# Mutating an antibody interface with a DeoR-like sensor domain

A glutamate on a helix of the target is the most distinctive residue of this site: in the starting antibody Fv, the heavy chain meets it with a hydrogen-bonding side chain, a hydrophobic side chain and its own backbone. The target is a DeoR-like transcriptional repressor C-terminal sensor domain-containing protein, and the sequence may represent a single domain. All structures and binding effects here are model predictions, and experiments could show otherwise.

Target sequence: MGPVADQAIAALHFDLLFLGVHGISVEAGLSTPNLAEAETNRRLVQSARRVVVVADHTKWGTVGLSSFASLGQVDTLVTDSGLPQEARAEVSEHLRRLVVAGEPAEL

Starting design: VH: QVQLQQPGTDLVKPGASVKLSCKASGYDDTSAAMHWVKQRPGQGLEWIGNIDPETGKTNQNEKFKNKATLTVDKSSSTAYMHLSSLTSEDSAVYYCAILKYGARYWGQGTTLTVSS VL: DIVMTQSQKFMSTSVGDRVSVTCKASQNVNDFLAWYQQKPGQSPKALIYSANKRQSGVPDRFTGSGSGTDFTLTISDVQSEDLTEYFCEQTIRRPYTFGGGTKLEIK

In silico complex, binder last:
């Protein structure tokens, strides 16, 4: 994404952003191996009221090359049943909501 | 709402041990870890550690490794902290608390007095 | 360990004033910074989470700002019930650590 695209994103206001990520963790936040993607995602997150991250369980604890958002900017993680119990507990300490696909809405 | 119930006071002698309790009630998810925090009079707060009520796994501040032992009784929804070899430095208010979405919900605290 | 420093132990203010309480982390904590209020003889009460998000039921005169290492709790239009103690906590890395506290007093 070039500077023109970044300026266009900065003029937008989203109520809800769904975002896939390569890595999500408490310390590194949301990350990606691609620097250009990181800059675009940073702008999108800054323009959103709520951010929903969609990522399989293998992304929890994974850190990509470039961090683009803190975990505190994430409202909800949507993941799969492979996420272990201790990780689900850690998610609830730092995010408002965890949704585990293929299970009832509660943890 | 989560409610965390702690006894108000306890008085013990130096060199003894004590077991502090924290009973959780309300819509508390059984997966929420229970944290313990020490507050000495006129001083700041120190995180002691936490315990996962489902697995019994703990994370403890190294400073309290040989002082505090954390346990949980799932059937009564009660967490315990055992403090050993008590000295006057252990006189403090001890809180249990949960951490949810970046903020803590605190019990009322137990005031422990270690008196010679 | 991440050291959380509140450089002013006491601050004098008056009802109706605007006051700012600061908290500095020795290492980057992203936005995993909470502010607590503690009245004498009571347990702490959360005011701000994720550096700048107000907890439910907290008056809008309380605002949090900052990220990384420098954080501020601002109280506009100070009320008499606000003349008590405030401290911060980081929850990015164990052991979680607290600031030493700042007591607001009547001028």
């Amino acid at each position: 994404m070039g500077p023109v695209a970044d300026q266009a994103i900065a003029a937008l206001h989203f109520d809800l952003l769904f975002l896939g990520v390569h890595g999500i963790s408490v310390e590194a936040g949301l990350s990606t191996p691609n620097l250009a993607e990181a800059e675009t995602n940073r702008r999108l997150v800054q323009s959103a009221r709520r951010v929903v991250v969609v990522a399989d369980h293998t992304k929890w604890g994974t850190v990509g090359l470039s961090s683009f958002a803190s975990l505190g900017q994430v409202d909800t993680l949507v993941t799969d049943s492979g996420l272990p119990q201790e990780a689900r507990a850690e998610v609830s300490e730092h995010l408002r909501r965890l949704v585990v696909a293929g299970e009832p809405a509660e943890l | 709402q989560v409610q965390l119930q702690q006894p108000g006071t306890d008085l013990v002698k130096p060199g003894a041990s004590v077991k502090l309790s924290c009973k959780a009630s309300g819509y508390d998810d059984t997966s929420a870890a229970m944290h313990w925090v020490k507050q000495r009079p006129g001083q700041g707060l120190e995180w002691i550690g936490n315990i996962d009520p489902e697995t019994g796994k703990t994370n403890q501040n190294e400073k309290f490794k040989n002082k505090a032992t954390l346990t949980v009784d799932k059937s009564s929804s009660t967490a315990y902290m055992h403090l050993s070899s008590l000295t006057s430095e252990d006189s403090a208010v001890y809180y249990c608390a949960i951490l949810k979405y970046g903020a803590r919900y605190w019990g009322q605290g137990t005031t422990l007095t270690v008196s010679s | 360990d991440i050291v959380m420093t509140q450089s002013q132990k006491f601050m004098s203010t008056s009802v109706g004033d605007r006051v700012s309480v600061t908290c500095k982390a020795s290492q980057n904590v992203n936005d995993f910074l909470a502010w607590y209020q503690q009245k004498p003889g009571q347990s702490p009460k959360a005011l701000i989470y994720s550096a700048n998000k107000r907890q439910s039921g907290v008056p809008d005169r309380f605002t949090g700002s900052g990220s990384g290492t420098d954080f501020t709790l601002t109280i506009s239009d100070v009320q008499s019930e606000d003349l008590t103690e405030y401290f911060c906590e980081q929850t990015i890395r164990r052991p979680y650590t607290f600031g030493g506290g700042t007591k607001l007093e009547i001028k």

Residues are numbered sequentially along each chain, without an antibody numbering scheme. The glutamate is target Glu93, contacted by heavy-chain His35, Leu99, Tyr101 and Gly102. The light chain covers target Val26 and Glu27 in a loop, together with Ser70 to Gly72 and His94. Each step modifies the best design so far, called the baseline, and is compared with it.

## 1. Light-chain position 92, alanine

With light-chain p.Ile92Ala, predicted affinity falls sharply. Ile92, in CDR-L3, rests against target Glu27, whereas the alanine variant yields no reliable model of the complex. Its contacts cannot be read, but a methyl group plausibly offers too little surface to support this loop of the target. Isoleucine stays.

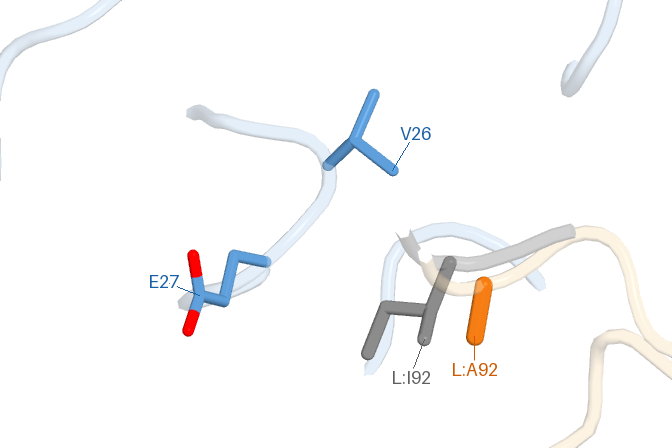
Light-chain p.Ile92Ala beside target Val26 and Glu27, with the old side chain in gray, the new one in orange and target residues in blue. Dashes in these pictures mark polar contacts in a single prediction; a bond that most other predictions lack is treated as absent in the text.

## 2. Light-chain position 92, histidine

Light-chain p.Ile92His also brings a large fall in predicted affinity. Again the complex cannot be modelled with confidence. Histidine has the bulk that alanine lacks but is flat and polar, so size alone seems insufficient to replace isoleucine against target Glu27. The baseline is unchanged.

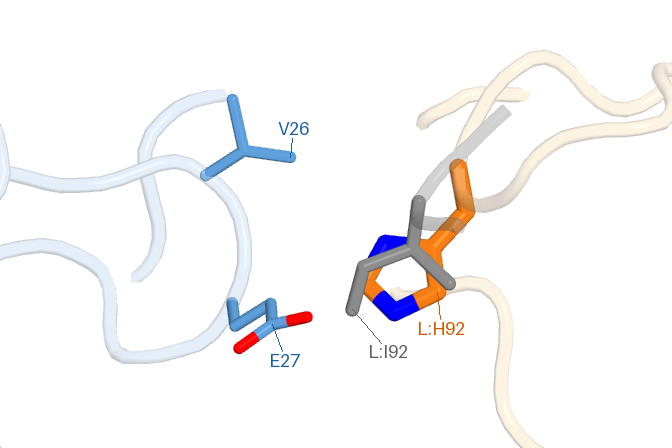
Light-chain p.Ile92His with target Val26 and Glu27.

## 3. Light-chain position 32, tyrosine

Predicted affinity rises with light-chain p.Phe32Tyr. In CDR-L1, phenylalanine lies against target Val26, Leu71 and His94. Tyrosine keeps the packing with Val26 and Leu71, exchanges His94 for Ser70, and hydrogen-bonds to the backbone of Val26 and Leu71. The added hydroxyl probably satisfies main-chain polar groups beside a hydrophobic patch, outweighing the loss of backbone hydrogen bonds from heavy-chain Tyr101 to target Ser92 and from light-chain Thr91 to target His94. Tyr32 enters the baseline.

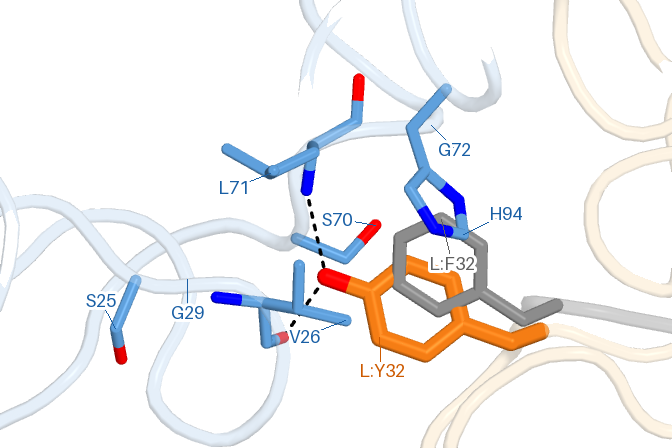
Light-chain p.Phe32Tyr among target Val26, Ser70, Leu71 and His94.

## 4. Heavy-chain position 99, methionine

Heavy-chain p.Leu99Met leaves predicted affinity about level. Methionine takes over the contact that leucine makes from CDR-H3 with target Glu93, as one nonpolar side chain might for another. Light-chain Tyr32 regains target His94, while light-chain Tyr96 loses a hydrogen bond to Glu93 present in the baseline. Leucine is retained.

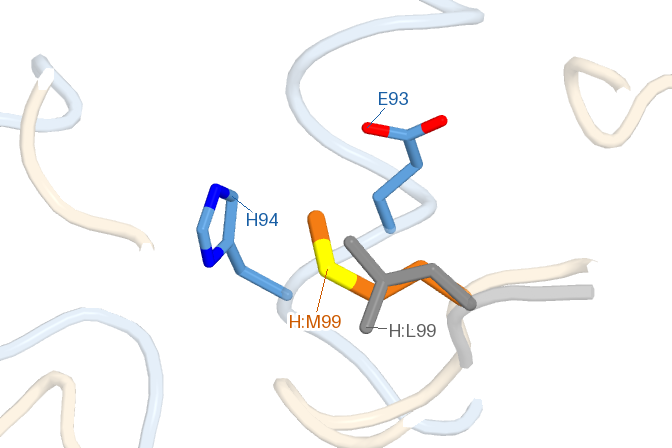
Heavy-chain p.Leu99Met near target Glu93 and His94.

## 5. Heavy-chain position 99, tyrosine

After heavy-chain p.Leu99Tyr, predicted affinity is essentially unchanged. The ring still lies against target Glu93, but heavy-chain Tyr101 and Gly102 lose their backbone bonds to that residue, and Tyr101 instead bonds to target Ser92 and touches His94. The loop apparently accommodates the bulk by trading contacts. The mutation is not adopted.

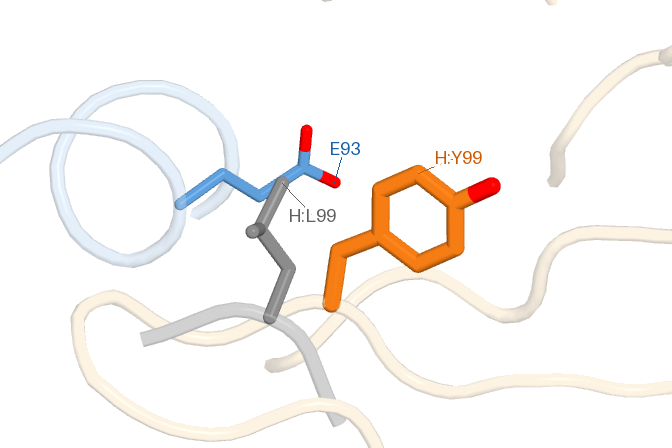
Heavy-chain p.Leu99Tyr against target Glu93.

## 6. Light-chain positions 32 and 91

Together, light-chain p.Tyr32Leu and p.Thr91Arg make little difference to predicted affinity. Leucine keeps only the contact with target Val26, giving up the tyrosine's hydrogen bonds. Arg91 grazes target Val26 and His94, little more than threonine's faint contact with His94. New links elsewhere, including a salt bridge from light-chain Arg94 to target Glu90, may compensate, but the two mutations cannot be assessed separately. Neither is kept.

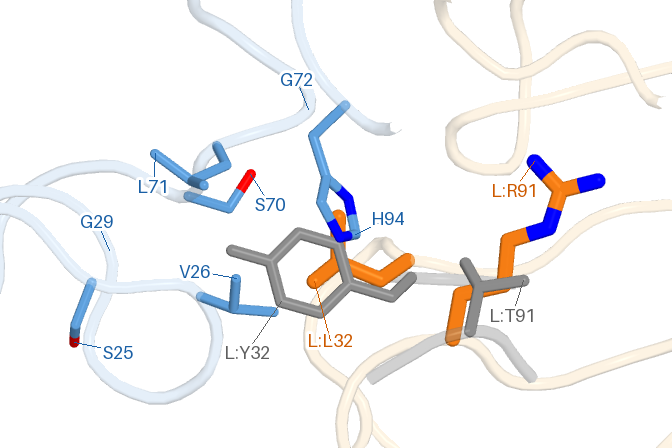
Light-chain p.Tyr32Leu and p.Thr91Arg with target Val26, Ser70, Leu71 and His94.

## 7. Light-chain position 93, isoleucine

Predicted affinity holds steady with light-chain p.Arg93Ile. The CDR-L3 salt bridge to target Glu27 gives way to nonpolar packing on the same residue. Exposed salt bridges often contribute little because water competes for both charges, and this one appears replaceable. Without a gain, arginine remains.

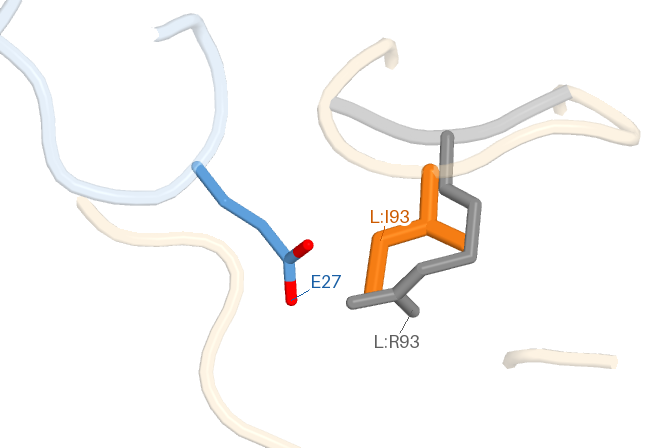
Light-chain p.Arg93Ile beside target Glu27.

## 8. Heavy-chain position 52 and light-chain position 94

Combining heavy-chain p.Asp52Glu with light-chain p.Arg94Gln produces no clear change in predicted affinity. In CDR-H2, aspartate only skims target Gln85 and Ala89; the longer glutamate settles against Ala89, while heavy-chain Thr55 loses Gln85. Light-chain Arg94 is marginally in touch with target Glu90 and Glu93, and glutamine makes no lasting contact. Both original contacts are weak, which may explain the tolerance. The baseline stands.

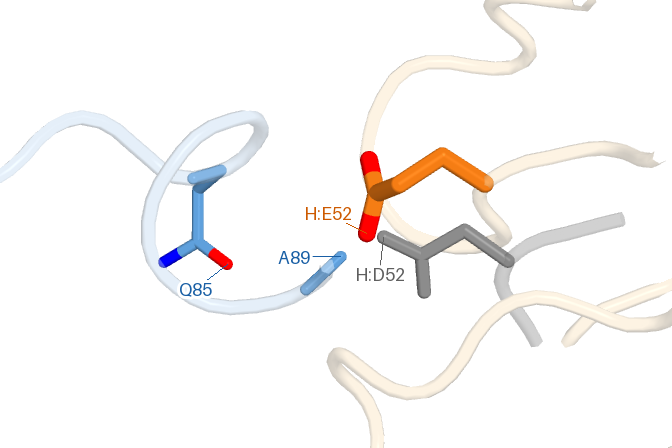
Heavy-chain p.Asp52Glu with target Gln85 and Ala89.

## 9. Light-chain position 31, glutamate

Light-chain p.Asp31Glu lowers predicted affinity. Aspartate, in CDR-L1, hydrogen-bonds to target Ser70, which glutamate only brushes. Since the charge is conserved, the extra methylene probably misplaces the carboxylate. Light-chain Tyr32 also shifts from Ser70 to target His94, and heavy-chain Lys57 loses its salt bridge to target Glu86. Aspartate is retained.

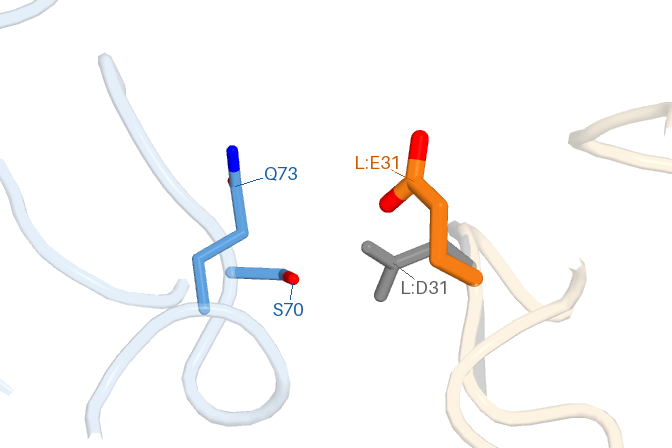
Light-chain p.Asp31Glu near target Ser70 and Gln73.

## 10. Light-chain position 31, leucine

Predicted affinity likewise falls with light-chain p.Asp31Leu. Leucine is close to aspartate in shape but cannot accept a hydrogen bond, and it makes only glancing contact with target Ser70 and Gln73. Both replacements lose the Ser70 bond, suggesting that this position needs a short polar side chain. The mutation is discarded.

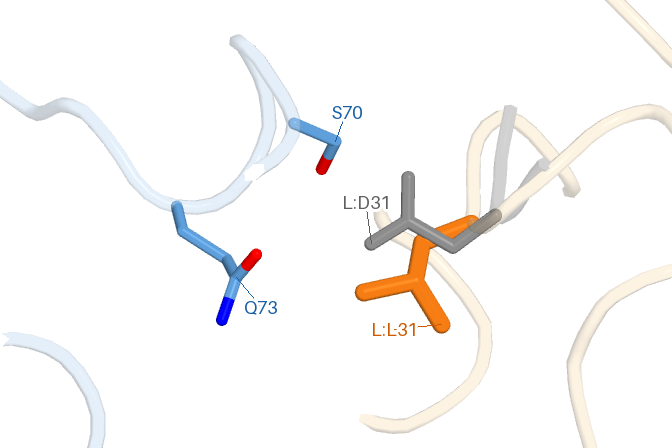
Light-chain p.Asp31Leu near target Ser70 and Gln73.

## 11. Light-chain position 93, phenylalanine

For light-chain p.Arg93Phe, the result is a fall in predicted affinity. As with isoleucine, packing on target Glu27 replaces the salt bridge, so the lost charge alone cannot account for the decline. A rigid ring may fit less well beside the carboxylate, although the contacts do not explain the difference. Arginine stays.

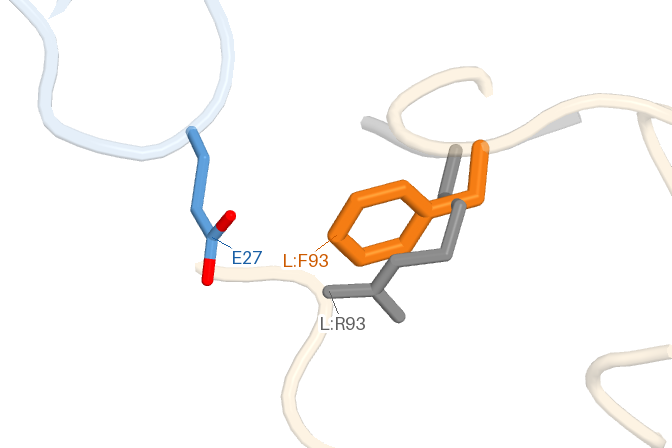
Light-chain p.Arg93Phe beside target Glu27.

## 12. Heavy-chain position 102, phenylalanine

Heavy-chain p.Gly102Phe has no appreciable effect on predicted affinity. Glycine's backbone bond to target Glu93 is replaced by ring packing against target Arg96. Heavy-chain Leu99 and Tyr101 also lose their hold on Glu93, with Tyr101 engaging target Ser92 and His94 instead. Gains and losses in CDR-H3 seem to cancel, and glycine remains.

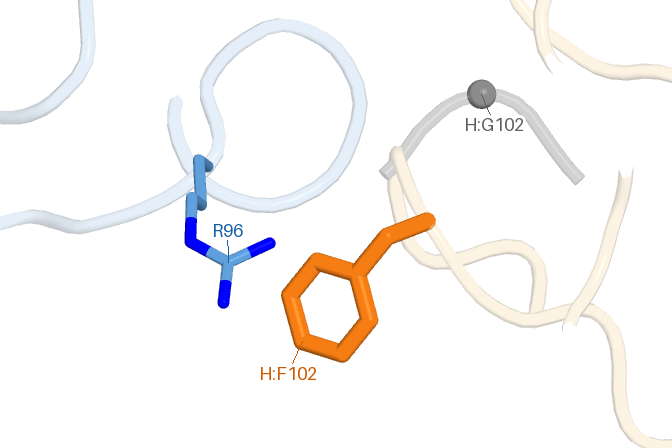
Heavy-chain p.Gly102Phe with target Arg96, the old binder laid onto the new pose.

## 13. Heavy-chain position 50 and light-chain position 92

Predicted affinity falls when heavy-chain p.Asn50Asp accompanies light-chain p.Ile92Leu. Asn50, in CDR-H2, hydrogen-bonds to target Glu93; aspartate loses that contact, plausibly because it cannot donate the bond and carries a like charge. Leu92 keeps target Glu27 and adds Val26, though its different branching may also carry a cost. Heavy-chain Thr55 and light-chain Tyr96 lose their target contacts too. The decline cannot be assigned to either mutation, and both are dropped.

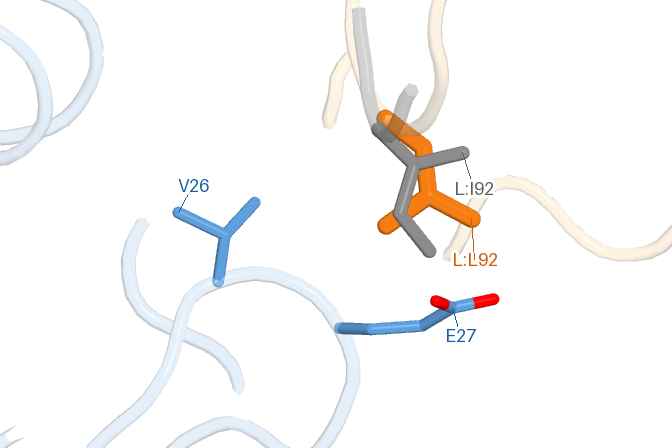
Light-chain p.Ile92Leu with target Val26 and Glu27.

## 14. Heavy-chain positions 99 and 101

Heavy-chain p.Leu99Phe and p.Tyr101Ile jointly leave predicted affinity much as it was. Phe99 has only slight contact with target Ser92 and Glu93, where leucine rests on Glu93. Tyr101 lies along target Asp75, Leu95 and Arg96; isoleucine gives up Asp75, packs from Glu93 to Arg96, and moves the backbone bond from Glu93 to Ser92. This looks like another even exchange within CDR-H3, and the baseline is kept.

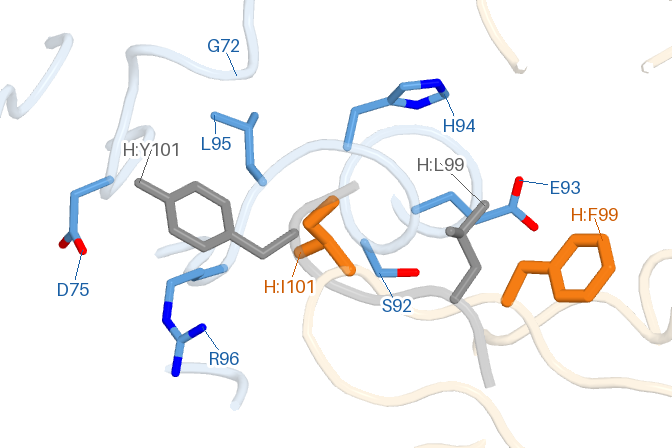
Heavy-chain p.Tyr101Ile and p.Leu99Phe with target Asp75 and Ser92 to Arg96.

## 15. Heavy-chain positions 31 and 101

With heavy-chain p.Ser31Tyr and p.Tyr101Arg, predicted affinity rises. Ser31, in CDR-H1, has no stable target contact, whereas tyrosine reaches target Arg88 and Leu98 and hydrogen-bonds to Glu103. Arg101 preserves the packing on target Leu95 and Arg96 and the backbone bond to Glu93, adding a backbone bond to Leu95 and a salt bridge to Asp75. Heavy-chain Lys100 also bonds to the backbone of target Ser92. Wider coverage and complementary charge may both help, but neither mutation is tested alone. Both join the baseline.

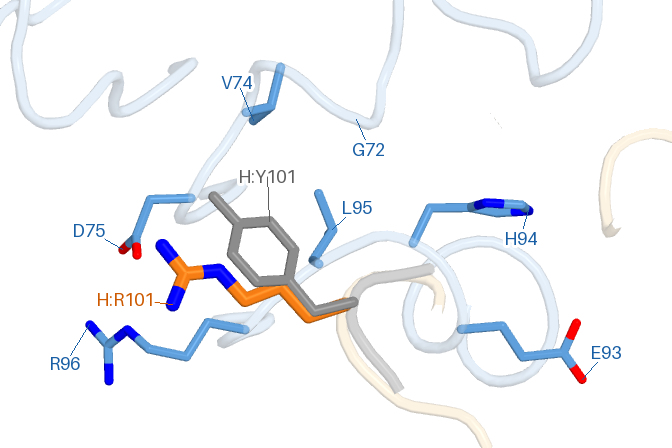
Heavy-chain p.Tyr101Arg with target Asp75, Glu93, Leu95 and Arg96.

## 16. Heavy-chain position 33, arginine

Heavy-chain p.Ala33Arg raises predicted affinity. Alanine makes no consistent contact from CDR-H1, but arginine extends across target Ala89 and forms salt bridges with Glu90 and Glu93. These glutamates lie about a helical turn apart, a spacing that probably suits one guanidinium group. Heavy-chain Lys100 gains target Arg96 and light-chain Arg94 pairs with Glu90, while hydrogen bonds from heavy-chain Tyr31 to target Glu103 and light-chain Tyr96 to Glu93 disappear. Arg33 is adopted.

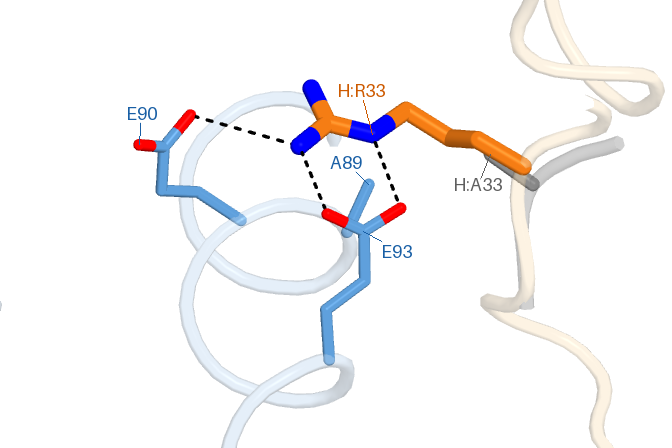
Heavy-chain p.Ala33Arg with target Ala89, Glu90 and Glu93.

## The resulting design and the preferences of the site

The best design carries light-chain p.Phe32Tyr and heavy-chain p.Ser31Tyr, p.Ala33Arg and p.Tyr101Arg. Its predicted affinity is far above that of the starting design, and its interface is modelled with confidence.

Final design: VH: QVQLQQPGTDLVKPGASVKLSCKASGYDDTYARMHWVKQRPGQGLEWIGNIDPETGKTNQNEKFKNKATLTVDKSSSTAYMHLSSLTSEDSAVYYCAILKRGARYWGQGTTLTVSS VL: DIVMTQSQKFMSTSVGDRVSVTCKASQNVNDYLAWYQQKPGQSPKALIYSANKRQSGVPDRFTGSGSGTDFTLTISDVQSEDLTEYFCEQTIRRPYTFGGGTKLEIK

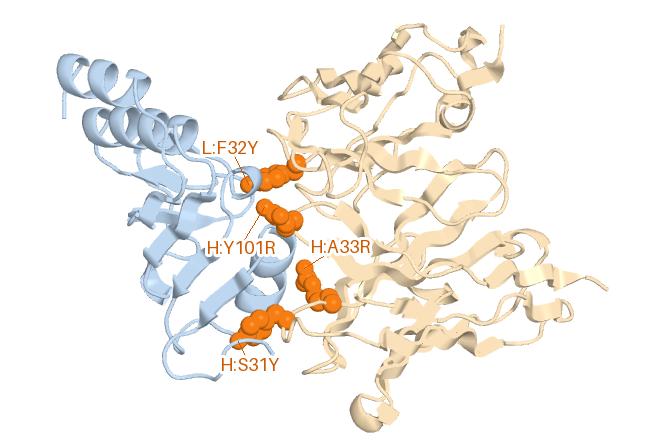
The whole final complex, with the target in pale blue, the binder in pale orange and side chains that differ from the start as orange spheres.

On the heavy chain, the predictions favor positive charge and hydrogen-bond donors facing the target's carboxylates. Arg33 meets target Glu90 and Glu93, and Glu93 is also held by heavy-chain His35 and the CDR-H3 backbone. Heavy-chain Arg101 at target Asp75 and Tyr31 over target Arg88 and Leu98 are favored as a pair. Extra bulk at heavy-chain positions 99 and 102 is tolerated without predicted benefit.

On the light chain, the predictions favor close fit: tyrosine at 32 to reach the backbone of target Val26 and Leu71, a short aspartate at 31 for target Ser70, and isoleucine at 92 against target Glu27, with arginine or isoleucine at 93. Above all, they argue against alanine or histidine at light-chain 92. They also disfavor glutamate or leucine at light-chain 31, phenylalanine at light-chain 93 and, less certainly because it appears only in combination, aspartate at heavy-chain 50 beside target Glu93.